# Tuning an antibody Fv against an HNH endonuclease

The target is an HNH endonuclease from Alphaproteobacteria, or possibly one domain of it. The site considered here spans short strands and neighbouring loops, with aromatic, aliphatic and charged side chains.

Target sequence: MPIRAENRWLYPIDWQQLSGTIRFERAGRRCEQCRRPHLRRVAHLGDGRWWDAEASCWRSDQGKRVSMKAGFTLASVRMTYVVLACAHLDHDPGNSASNNLRALCQRCHMIHDAAEHRWQRWWNAFRLRALRDLYEDPRITRQRDAAS

Starting Fv: VH: EVQLQESGPSLVKPSQTLSLTCSVTGDSITSWERSWIRKFPGNKLEYMGYIDEDGDTEYHPSLKSRISITRDTSKNQYYLQLNSVTTEDTATYYCASAAPKVWGAGTTVTVSS VL: DIVLTQSPATLSVTPGDSVSLSCRASQSIANFFHWYQQKSHESPRLLIKYATTLESGIPSRFSGSGSGTDFTLSINSVETEDFGMYFCQQPLGDIRTFGGGTKLEIK

Folding the sequences together gives this model.
């Protein structure tokens, strides 16, 4: 959610309004992957399944109603507070086209970012071993910002 | 305002098929899970089953061999079909949405010769 | 299979009395538990969701308490429009289940 200062130039001046339009108007205050509601505390099982209090049912990490059969225990239920953030689907903060933006809860946002973080950690390790001087590289700068 | 209204026969003979229609107004039938619930003489309620937003169904285990819930999104209606009825299927039948939070008015069906 | 057992089956009271209705679950369901009211010639209506939260439009004389396996619906100063059937319900499983009901009737 927070934008680091060295990446602010990649975001449009109206980013807060654009992000709000995506999260609240297009997405209707629900995660566009799993449908978890913005600014609500939700019960969940730690594996992506969560309770939709409005519908009174369990949903998958894809937002679909799930069957709750044998093996379920309420002792494994955890609570989390849900906040939606606007994520870039191609991991390029300079591309703010609306079809590249998605309203995601914290869990779906972290899953979405995980593969990019693994690539950038590998790239940073490789470059540091191979290079004496560091210079501005958008990938290195972007990964440092995402890790904050 | 979302409204649900049941329709169908009030009398069905044993061994026949009970067919009921729920007409939905005020929203699209795919906006919420839709269910059938019945109340027996003696005031016992039974949740019979549902059809979800994607059209997938689940049924009460005791009814699974003879129940079908379907929908027609173009008519904004969903349906109950209960095969091989007996006098023990005499009840007031309700269609309902969500938790349920919204209920139809109910229709009383008597199974009798 | 989660069984809900309501007691008493019938509760006879005079308007103005305060009453409590009980529902017991066969296993812990935390607060995944609702109360419904059904008056004569009406459809059921949701009174209390998640054990303690009043549904919008429900009078404040109704309240719910409990968690786990034991749940209570309380009505402070019963009014004549409160007579009818009361059902508890659990939504956790694939098929929701109701308790057997408590009839609240005038003494």
């Amino acid at each position: 959610m927070p934008i680091r200062a060295e990446n602010r130039w990649l975001y449009p001046i109206d980013w807060q309004q654009l992000s709000g339009t995506i999260r609240f108007e297009r997405a209707g205050r629900r995660c566009e992957q799993c449908r978890r509601p913005h600014l609500r505390r939700v019960a969940h099982l730690g594996d992506g399944r969560w309770w939709d209090a409005e519908a009174s049912c369990w949903r998958s990490d894809q937002g679909k109603r799930v069957s709750m059969k044998a093996g379920f225990t309420l002792a494994s239920v955890r609570m989390t507070y849900v906040v939606l953030a606007c994520a870039h689907l191609d991991h390029d903060p300079g591309n703010s086209a609306s079809n590249n933006l998605r309203a995601l809860c914290q869990r779906c946002h972290m899953i979405h970012d995980a593969a990019e973080h693994r690539w950038q950690r590998w790239w940073n390790a490789f470059r540091l071993r191979a290079l004496r001087d560091l210079y501005e590289d958008p990938r290195i700068t972007r990964q440092r910002d995402a890790a904050s | 305002e979302v409204q649900l209204q049941e329709s169908g026969p009030s009398l069905v003979k044993p061994s026949q098929t009970l067919s009921l229609t729920c007409s939905v107004t005020g929203d699209s039938i795919t906006s919420w899970e839709r269910s059938w619930i019945r109340k027996f003489p003696g005031n016992k309620l039974e949740y019979m089953g549902y059809i979800d937003e994607d059209g997938d169904t689940e049924y009460h285990p005791s009814l699974k061999s003879r129940i079908s819930i379907t929908r027609d999104t173009s008519k904004n209606q969903y349906y109950l079909q209960l095969n091989s009825v007996t006098t023990e299927d005499t009840a007031t039948y309700y269609c309902a949405s969500a938790a349920p939070k919204v209920w139809g008015a109910g229709t009383t069906v008597t199974v009798s010769s | 299979d989660i069984v809900l057992t309501q007691s008493p089956a019938t509760l006879s009271v005079t308007p103005g009395d305060s009453v409590s209705l009980s529902c017991r679950a066969s296993q812990s369901i935390a607060n995944f538990f609702h109360w419904y009211q059904q008056k004569s010639h009406e459809s059921p209506r949701l009174l209390i969701k998640y054990a303690t939260t009043l549904e919008s439009g429900i009078p404040s004389r109704f309240s719910g308490s409990g968690s786990g396996t034991d749940f209570t619906l309380s009505i402070n100063s019963v009014e004549t429009e409160d007579f009818g059937m009361y059902f508890c319900q659990q939504p956790l499983g694939d098929i929701r289940t109701f308790g057997g009901g408590t009839k609240l009737e005038i003494k």

Every structure and binding effect described here is computed, and none is measured. The prefixes H: and L: mark the binder's heavy and light chains, each numbered sequentially, and unprefixed residues belong to the target.

Initially, the light chain meets Trp51, Trp58, Phe72 and Leu74, while heavy-chain carboxylates pair with Arg59, Lys64 and Arg65. Each candidate is built on and compared with the parent, the best design so far.

## L:Pro91Asn

Due to L:Pro91Asn, the predicted interaction is severely undermined. The parent's proline, in CDR-L3, packs against Trp51, whereas the candidate cannot be placed reliably on the target. Asparagine probably sacrifices both a nonpolar contact and the ring's restraint on the loop.

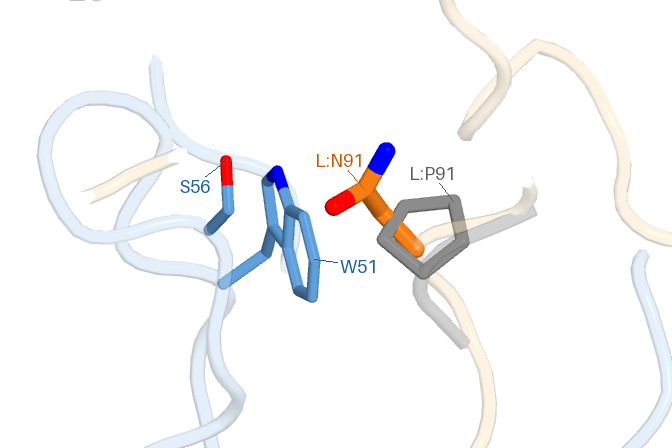
L:Pro91Asn near Trp51 and Ser56, with the old side chain in gray, the new one in orange and target residues in blue. Here and below, any dashes link polar atoms that lie close in one sampled model; the text goes by what most predictions agree on, which may be fewer bonds.

## L:Pro91Tyr

In the event of L:Pro91Tyr, predicted affinity falls sharply. Tyrosine could in principle stack on Trp51, but again no dependable complex emerges. Taken together, the two mutations suggest that proline's compact, rigid shape matters here.

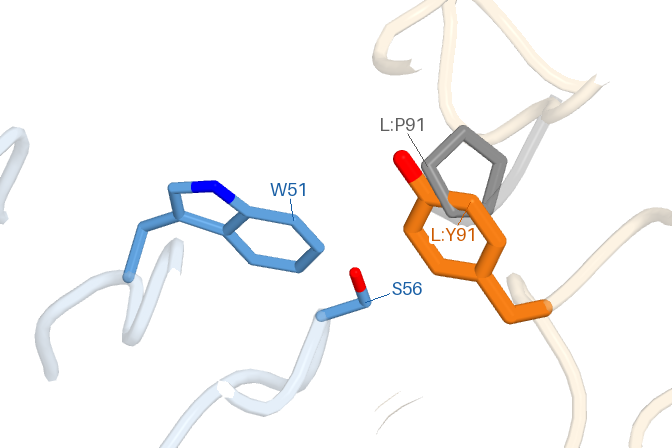
L:Pro91Tyr beside Trp51 and Ser56.

## L:Arg96Asn

Model output for L:Arg96Asn: essentially unaltered binding. This CDR-L3 arginine hydrogen-bonds to the backbone of Ala55 and Ser56, but lies near the like-charged Arg65. Asparagine gives up those bonds and only grazes Arg65, while H:Tyr47 gains a hydrogen bond to Arg65 and H:Glu33 a salt bridge to Arg59. Losses and gains may cancel, and arginine stays.

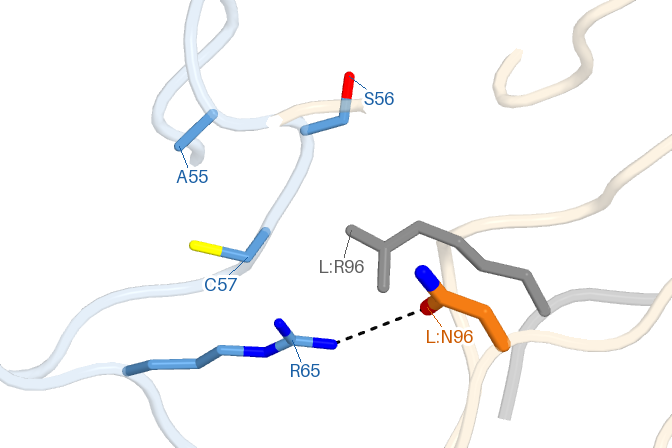
L:Arg96Asn with Ala55, Ser56, Cys57 and Arg65.

## H:Glu33Met

H:Glu33Met leaves the Fv an about equally good binder, by prediction. In CDR-H1, a salt bridge to Arg65 gives way to faint contact with Ala55, Ser56 and Arg65, while H:Asp52 comes to rest against Arg65. The charge at position 33 thus seems dispensable, although methionine is not adopted.

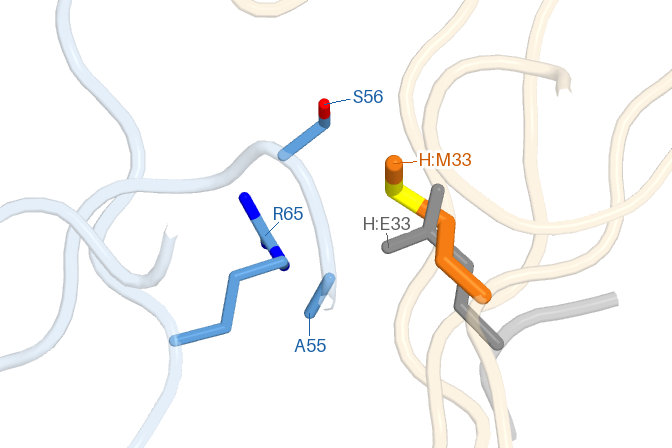
H:Glu33Met with Ala55, Ser56 and Arg65.

## L:Gly93Thr

Due to L:Gly93Thr, the modelled interaction is reinforced. The CDR-L3 glycine hardly reaches Arg65, and threonine merely brushes Met68, Lys69 and Ala70. The larger changes lie elsewhere: Arg65 gains a salt bridge from L:Asp94, a hydrogen bond from H:Tyr50 and packing from H:Asp52, although L:Tyr50 loses its bond to Ser56. The branched residue may stiffen the loop and so position its neighbour. This candidate becomes the parent.

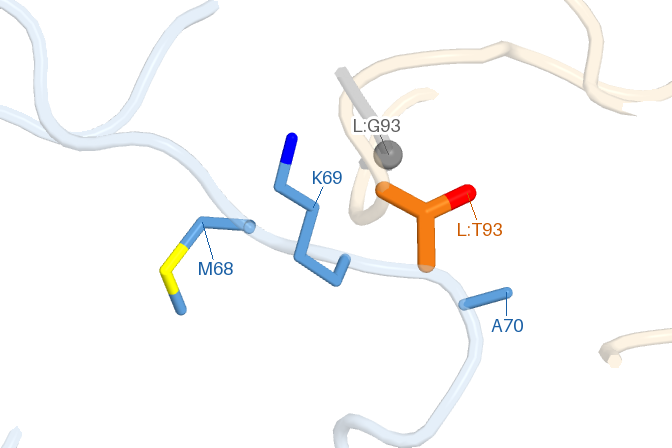
L:Gly93Thr alongside Met68, Lys69 and Ala70.

## H:Glu53Arg + H:Glu58Phe + L:Tyr50Phe

With H:Glu53Arg + H:Glu58Phe + L:Tyr50Phe, affinity is expected to decrease greatly. In the parent, the two CDR-H2 glutamates pair with Arg59 and Lys69, and the CDR-L2 tyrosine hydrogen-bonds to Trp51 and the Ala53 backbone. The candidate has no trustworthy binding geometry. Charge reversal, charge removal and loss of the hydroxyl are all plausible causes, and they cannot be separated.

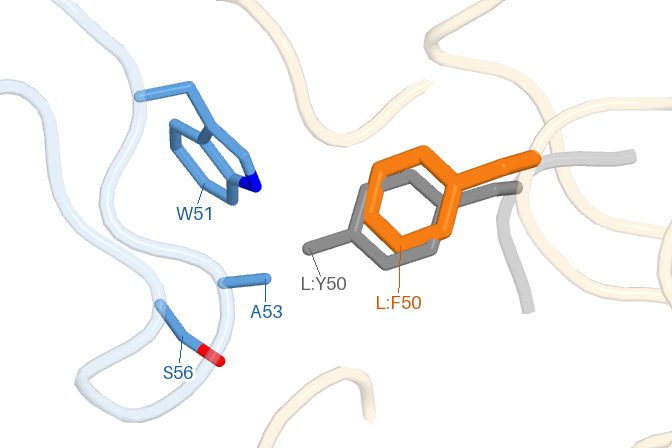
The L:Tyr50Phe mutation with Trp51, Ala53 and Ser56.

## L:Leu92Ile

Model output for L:Leu92Ile: binding much as before. Both CDR-L3 residues make a backbone hydrogen bond to Trp58 and pack against Leu74, but isoleucine leans on Phe72 where leucine leans on Trp58. This hydrophobic patch apparently accepts either isomer. Leucine is retained.

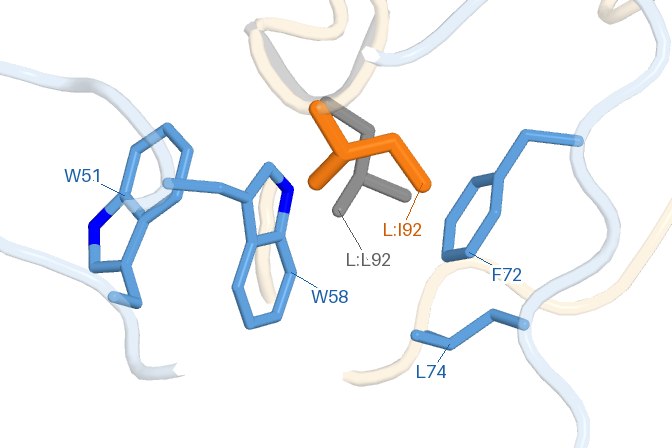
L:Leu92Ile among Trp51, Trp58, Phe72 and Leu74.

## H:Ala98Ser

H:Ala98Ser leaves predicted binding about level with the parent's. The CDR-H3 alanine has no persistent contact, while serine hydrogen-bonds to the Glu54 backbone. Such a bond may only repay the cost of displacing water, and the mutation is set aside.

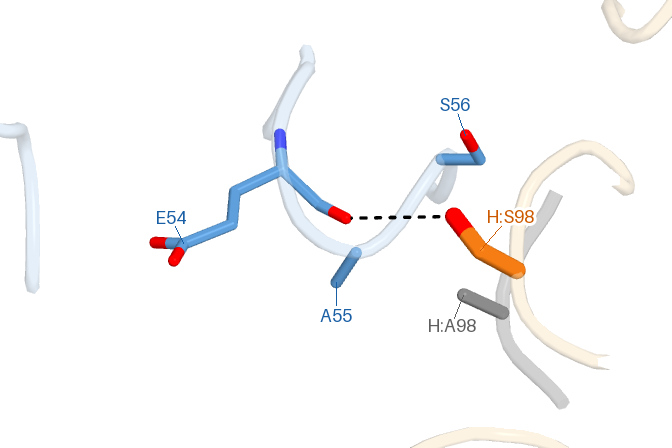
H:Ala98Ser near Glu54, Ala55 and Ser56.

## L:Asp94Ala

Due to L:Asp94Ala, the computed interaction is weakened. This CDR-L3 aspartate pairs with Arg65 and hydrogen-bonds to Ser67 and the Met68 backbone. Alanine manages only a backbone bond to Arg65 and packing against Ser67. The Fv shifts, forming salt bridges to Arg35, Arg59 and Lys64 but losing the one to Lys69. The carboxylate appears to hold the target's loop in register.

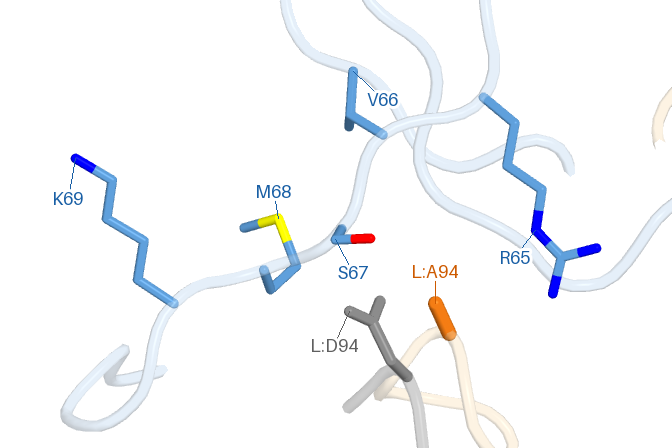
L:Asp94Ala against the target segment from Arg65 to Lys69.

## H:Tyr50Phe + L:Gln27Pro + L:Leu92Asn

In the event of H:Tyr50Phe + L:Gln27Pro + L:Leu92Asn, predicted affinity drops steeply. The CDR-H2 phenylalanine still lies against Arg65 but lacks tyrosine's hydrogen bond, and the CDR-L1 proline loses glutamine's marginal contact with Phe72 and Thr73. Asparagine hydrogen-bonds to Trp58 yet puts a polar amide against Phe72 and Leu74. That mismatch may be costly, but no single mutation can be blamed.

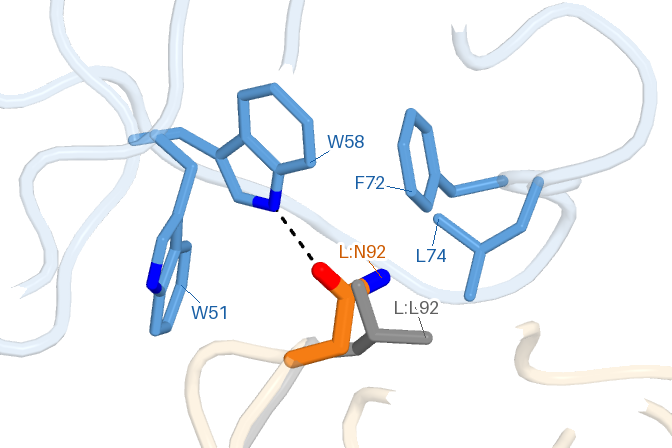
The L:Leu92Asn mutation with Trp51, Trp58, Phe72 and Leu74.

## H:Asp52Tyr

Model output for H:Asp52Tyr: heavily impaired binding. The small CDR-H2 aspartate sits against Arg65, and with tyrosine in its place the Fv finds no convincing position. The large ring may crowd the space around that arginine.

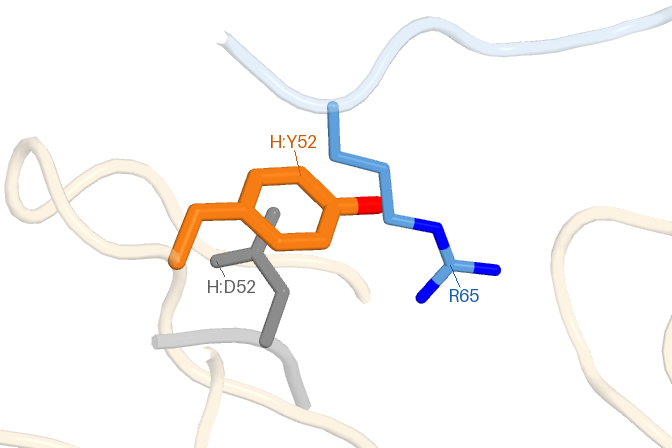
H:Asp52Tyr next to Arg65.

## L:Leu92Pro

L:Leu92Pro leaves the Fv a weaker binder in the calculation. Proline preserves the backbone bond to Trp58 and the contact with Leu74, but no longer packs against Trp58, and L:Asp94 loses its salt bridge to Arg65. The short ring probably underfills the patch and may reshape the loop.

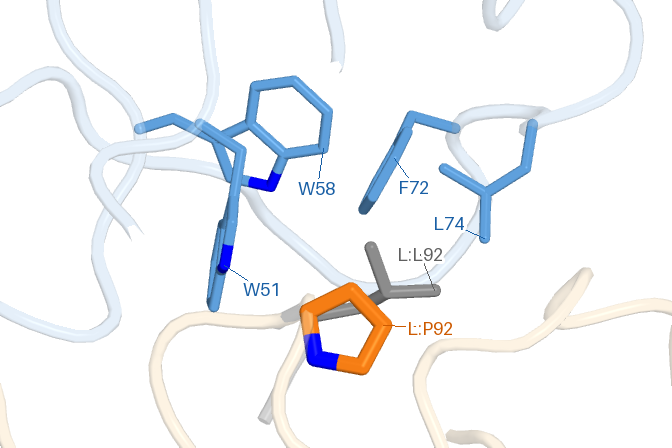
L:Leu92Pro facing Trp51, Trp58, Phe72 and Leu74.

## L:Leu92Tyr

Due to L:Leu92Tyr, the predicted interaction is badly undermined. Tyrosine reaches Phe72 and Leu74 but forfeits both the packing and the backbone bond with Trp58, and L:Phe32 parts from Leu74. The patch seems sized for a medium aliphatic side chain, so the parent keeps leucine.

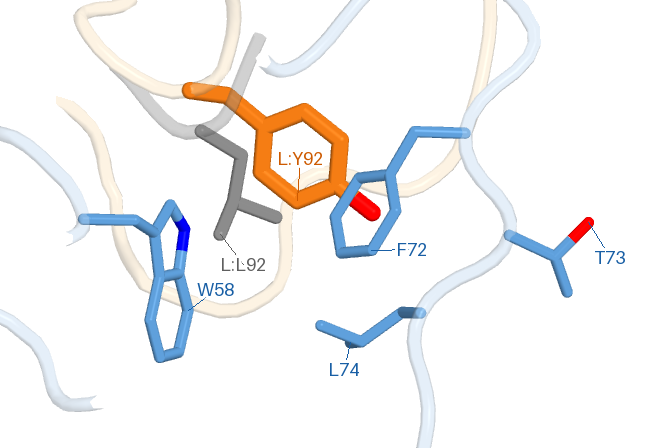
L:Leu92Tyr with Trp58, Phe72, Thr73 and Leu74.

## H:Glu33Gln

In the event of H:Glu33Gln, affinity is predicted to increase. The salt bridge to Arg65 becomes a neutral hydrogen bond. L:Gln27 gains a bond to Thr73, while L:Asp94 loses its pairing with Arg65 and L:Tyr50 its bond to the Ala53 backbone. These contacts do not clearly explain the gain. An amide may be cheaper to bury than a carboxylate while still making the bond that methionine cannot. This candidate is the new parent.

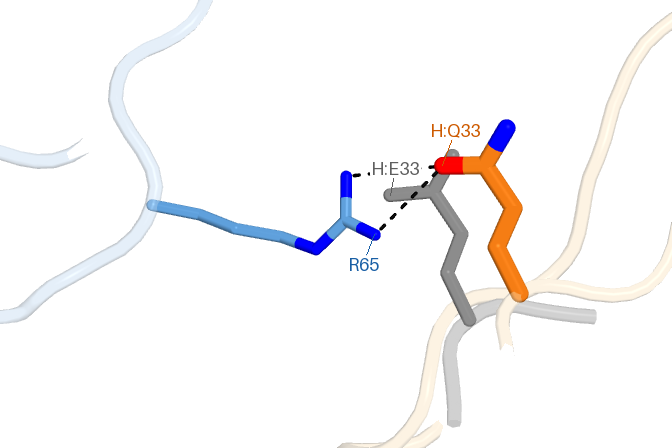
H:Glu33Gln beside Arg65.

## H:Arg34Trp + H:Tyr50Trp + H:Asp52Pro

Model output for H:Arg34Trp + H:Tyr50Trp + H:Asp52Pro: improved binding. Position 34, in CDR-H1, makes no lasting target contact with either side chain. Tryptophan at 50 packs against Arg65, which tyrosine only skims in this parent. Proline at 52 keeps aspartate's packing on Arg65 but loses its salt bridge, a role that H:Asp54 takes up. Meanwhile H:Gln33 turns from Arg65 to the Ala55 backbone.

An indole offers a broad face to a guanidinium group, and proline is far more compact than the tyrosine tried earlier. Either may contribute, but the credit belongs to the set, and all three are carried forward.

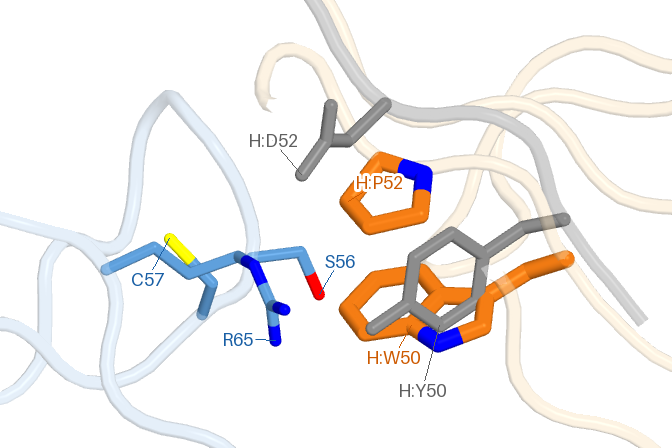
H:Tyr50Trp and H:Asp52Pro with Ser56, Cys57 and Arg65.

## H:Ala98Glu

H:Ala98Glu leaves the Fv a comparable binder, as modelled. Alanine lies at the fringe of Ala55 and Ser56, whereas glutamate makes a backbone hydrogen bond to Ser56, as H:Lys101 also bonds to that serine. However, H:Trp50 and H:Asp54 stop packing against Arg65. The changes seem to offset each other, and alanine remains.

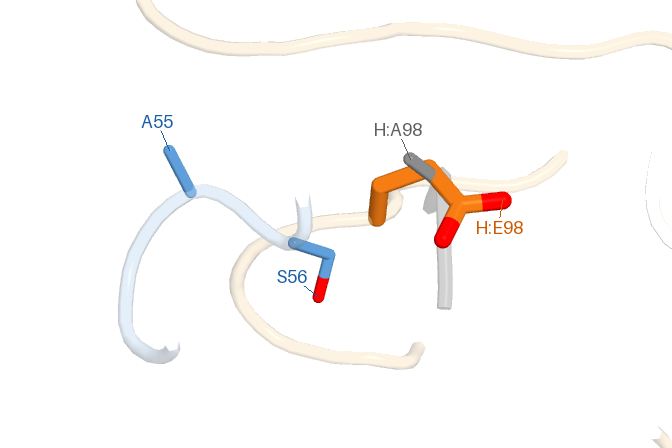
H:Ala98Glu near Ala55 and Ser56.

## L:Arg96Asn in the current parent

Due to L:Arg96Asn, the modelled interaction is now greatly weakened. Here arginine hydrogen-bonds to both the backbone and side chain of Ser56, while asparagine holds no stable contact. H:Gln33 also loses its bond to Ala55, and H:Asp54 its hold on Arg65. Earlier, relieving the repulsion from Arg65 may have paid for the lost bonds, but this parent shows no such close approach of like charges. A mutation's effect can therefore depend on its background.

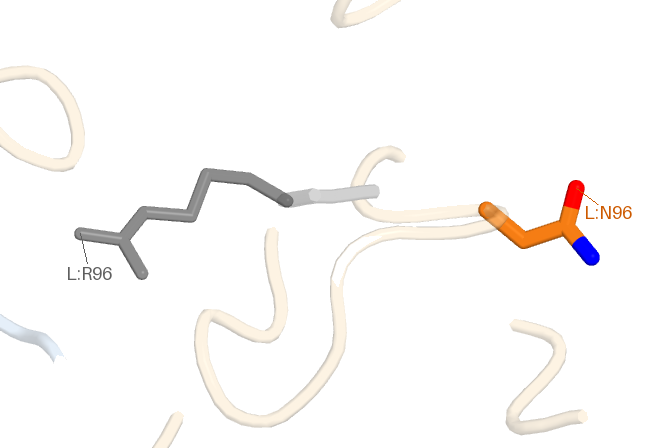
L:Arg96Asn, with the old binder superimposed on the new pose and no target residue near enough to draw.

## The resulting design

The best design carries H:Glu33Gln + H:Arg34Trp + H:Tyr50Trp + H:Asp52Pro + L:Gly93Thr. It is predicted to bind far better than the starting Fv, and its interface is modelled with confidence.

Final Fv: VH: EVQLQESGPSLVKPSQTLSLTCSVTGDSITSWQWSWIRKFPGNKLEYMGWIPEDGDTEYHPSLKSRISITRDTSKNQYYLQLNSVTTEDTATYYCASAAPKVWGAGTTVTVSS VL: DIVLTQSPATLSVTPGDSVSLSCRASQSIANFFHWYQQKSHESPRLLIKYATTLESGIPSRFSGSGSGTDFTLSINSVETEDFGMYFCQQPLTDIRTFGGGTKLEIK

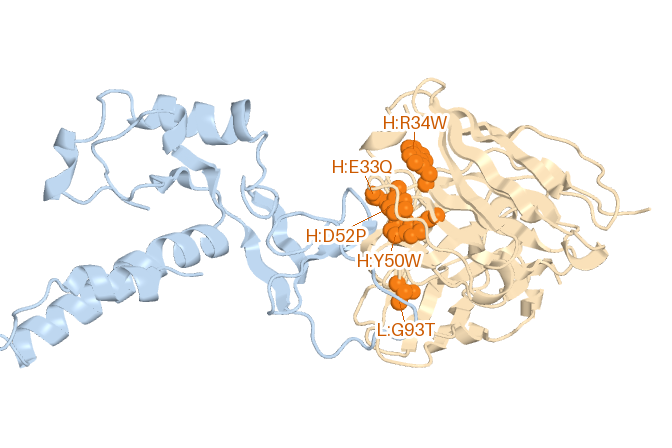
The whole final complex, with the target in pale blue, the binder in pale orange and side chains that differ from the start as orange spheres.

## What the target wants from a binder

On the hydrophobic patch, the predictions favor compact L:Pro91 against Trp51 and leucine or isoleucine at L:92 against Trp58, Phe72 and Leu74. The aromatic rings of L:Phe32 and L:Tyr50 complete the packing on Trp51.

Around Arg65, they favor packing from H:Trp50 and H:Pro52, introduced together with H:Trp34, and negative charge from H:Asp54, H:Asp56 and L:Asp94. The last of these also grips the Met68 backbone, next to L:93, where threonine is preferred to glycine. H:Glu53 and H:Glu58 match the charges of Arg59 and Lys69. At Ala55 and Ser56, the favored partners are the hydrogen-bonding side chains of H:Gln33 and L:Arg96.

The predictions argue against asparagine or tyrosine at L:91, proline or tyrosine at L:92, tyrosine at H:52 and removal of the L:94 carboxylate. They also disfavor shortening L:Arg96 to asparagine in the final interface. An added hydrogen bond is not enough by itself, as neither mutation at H:98 brings a predicted gain.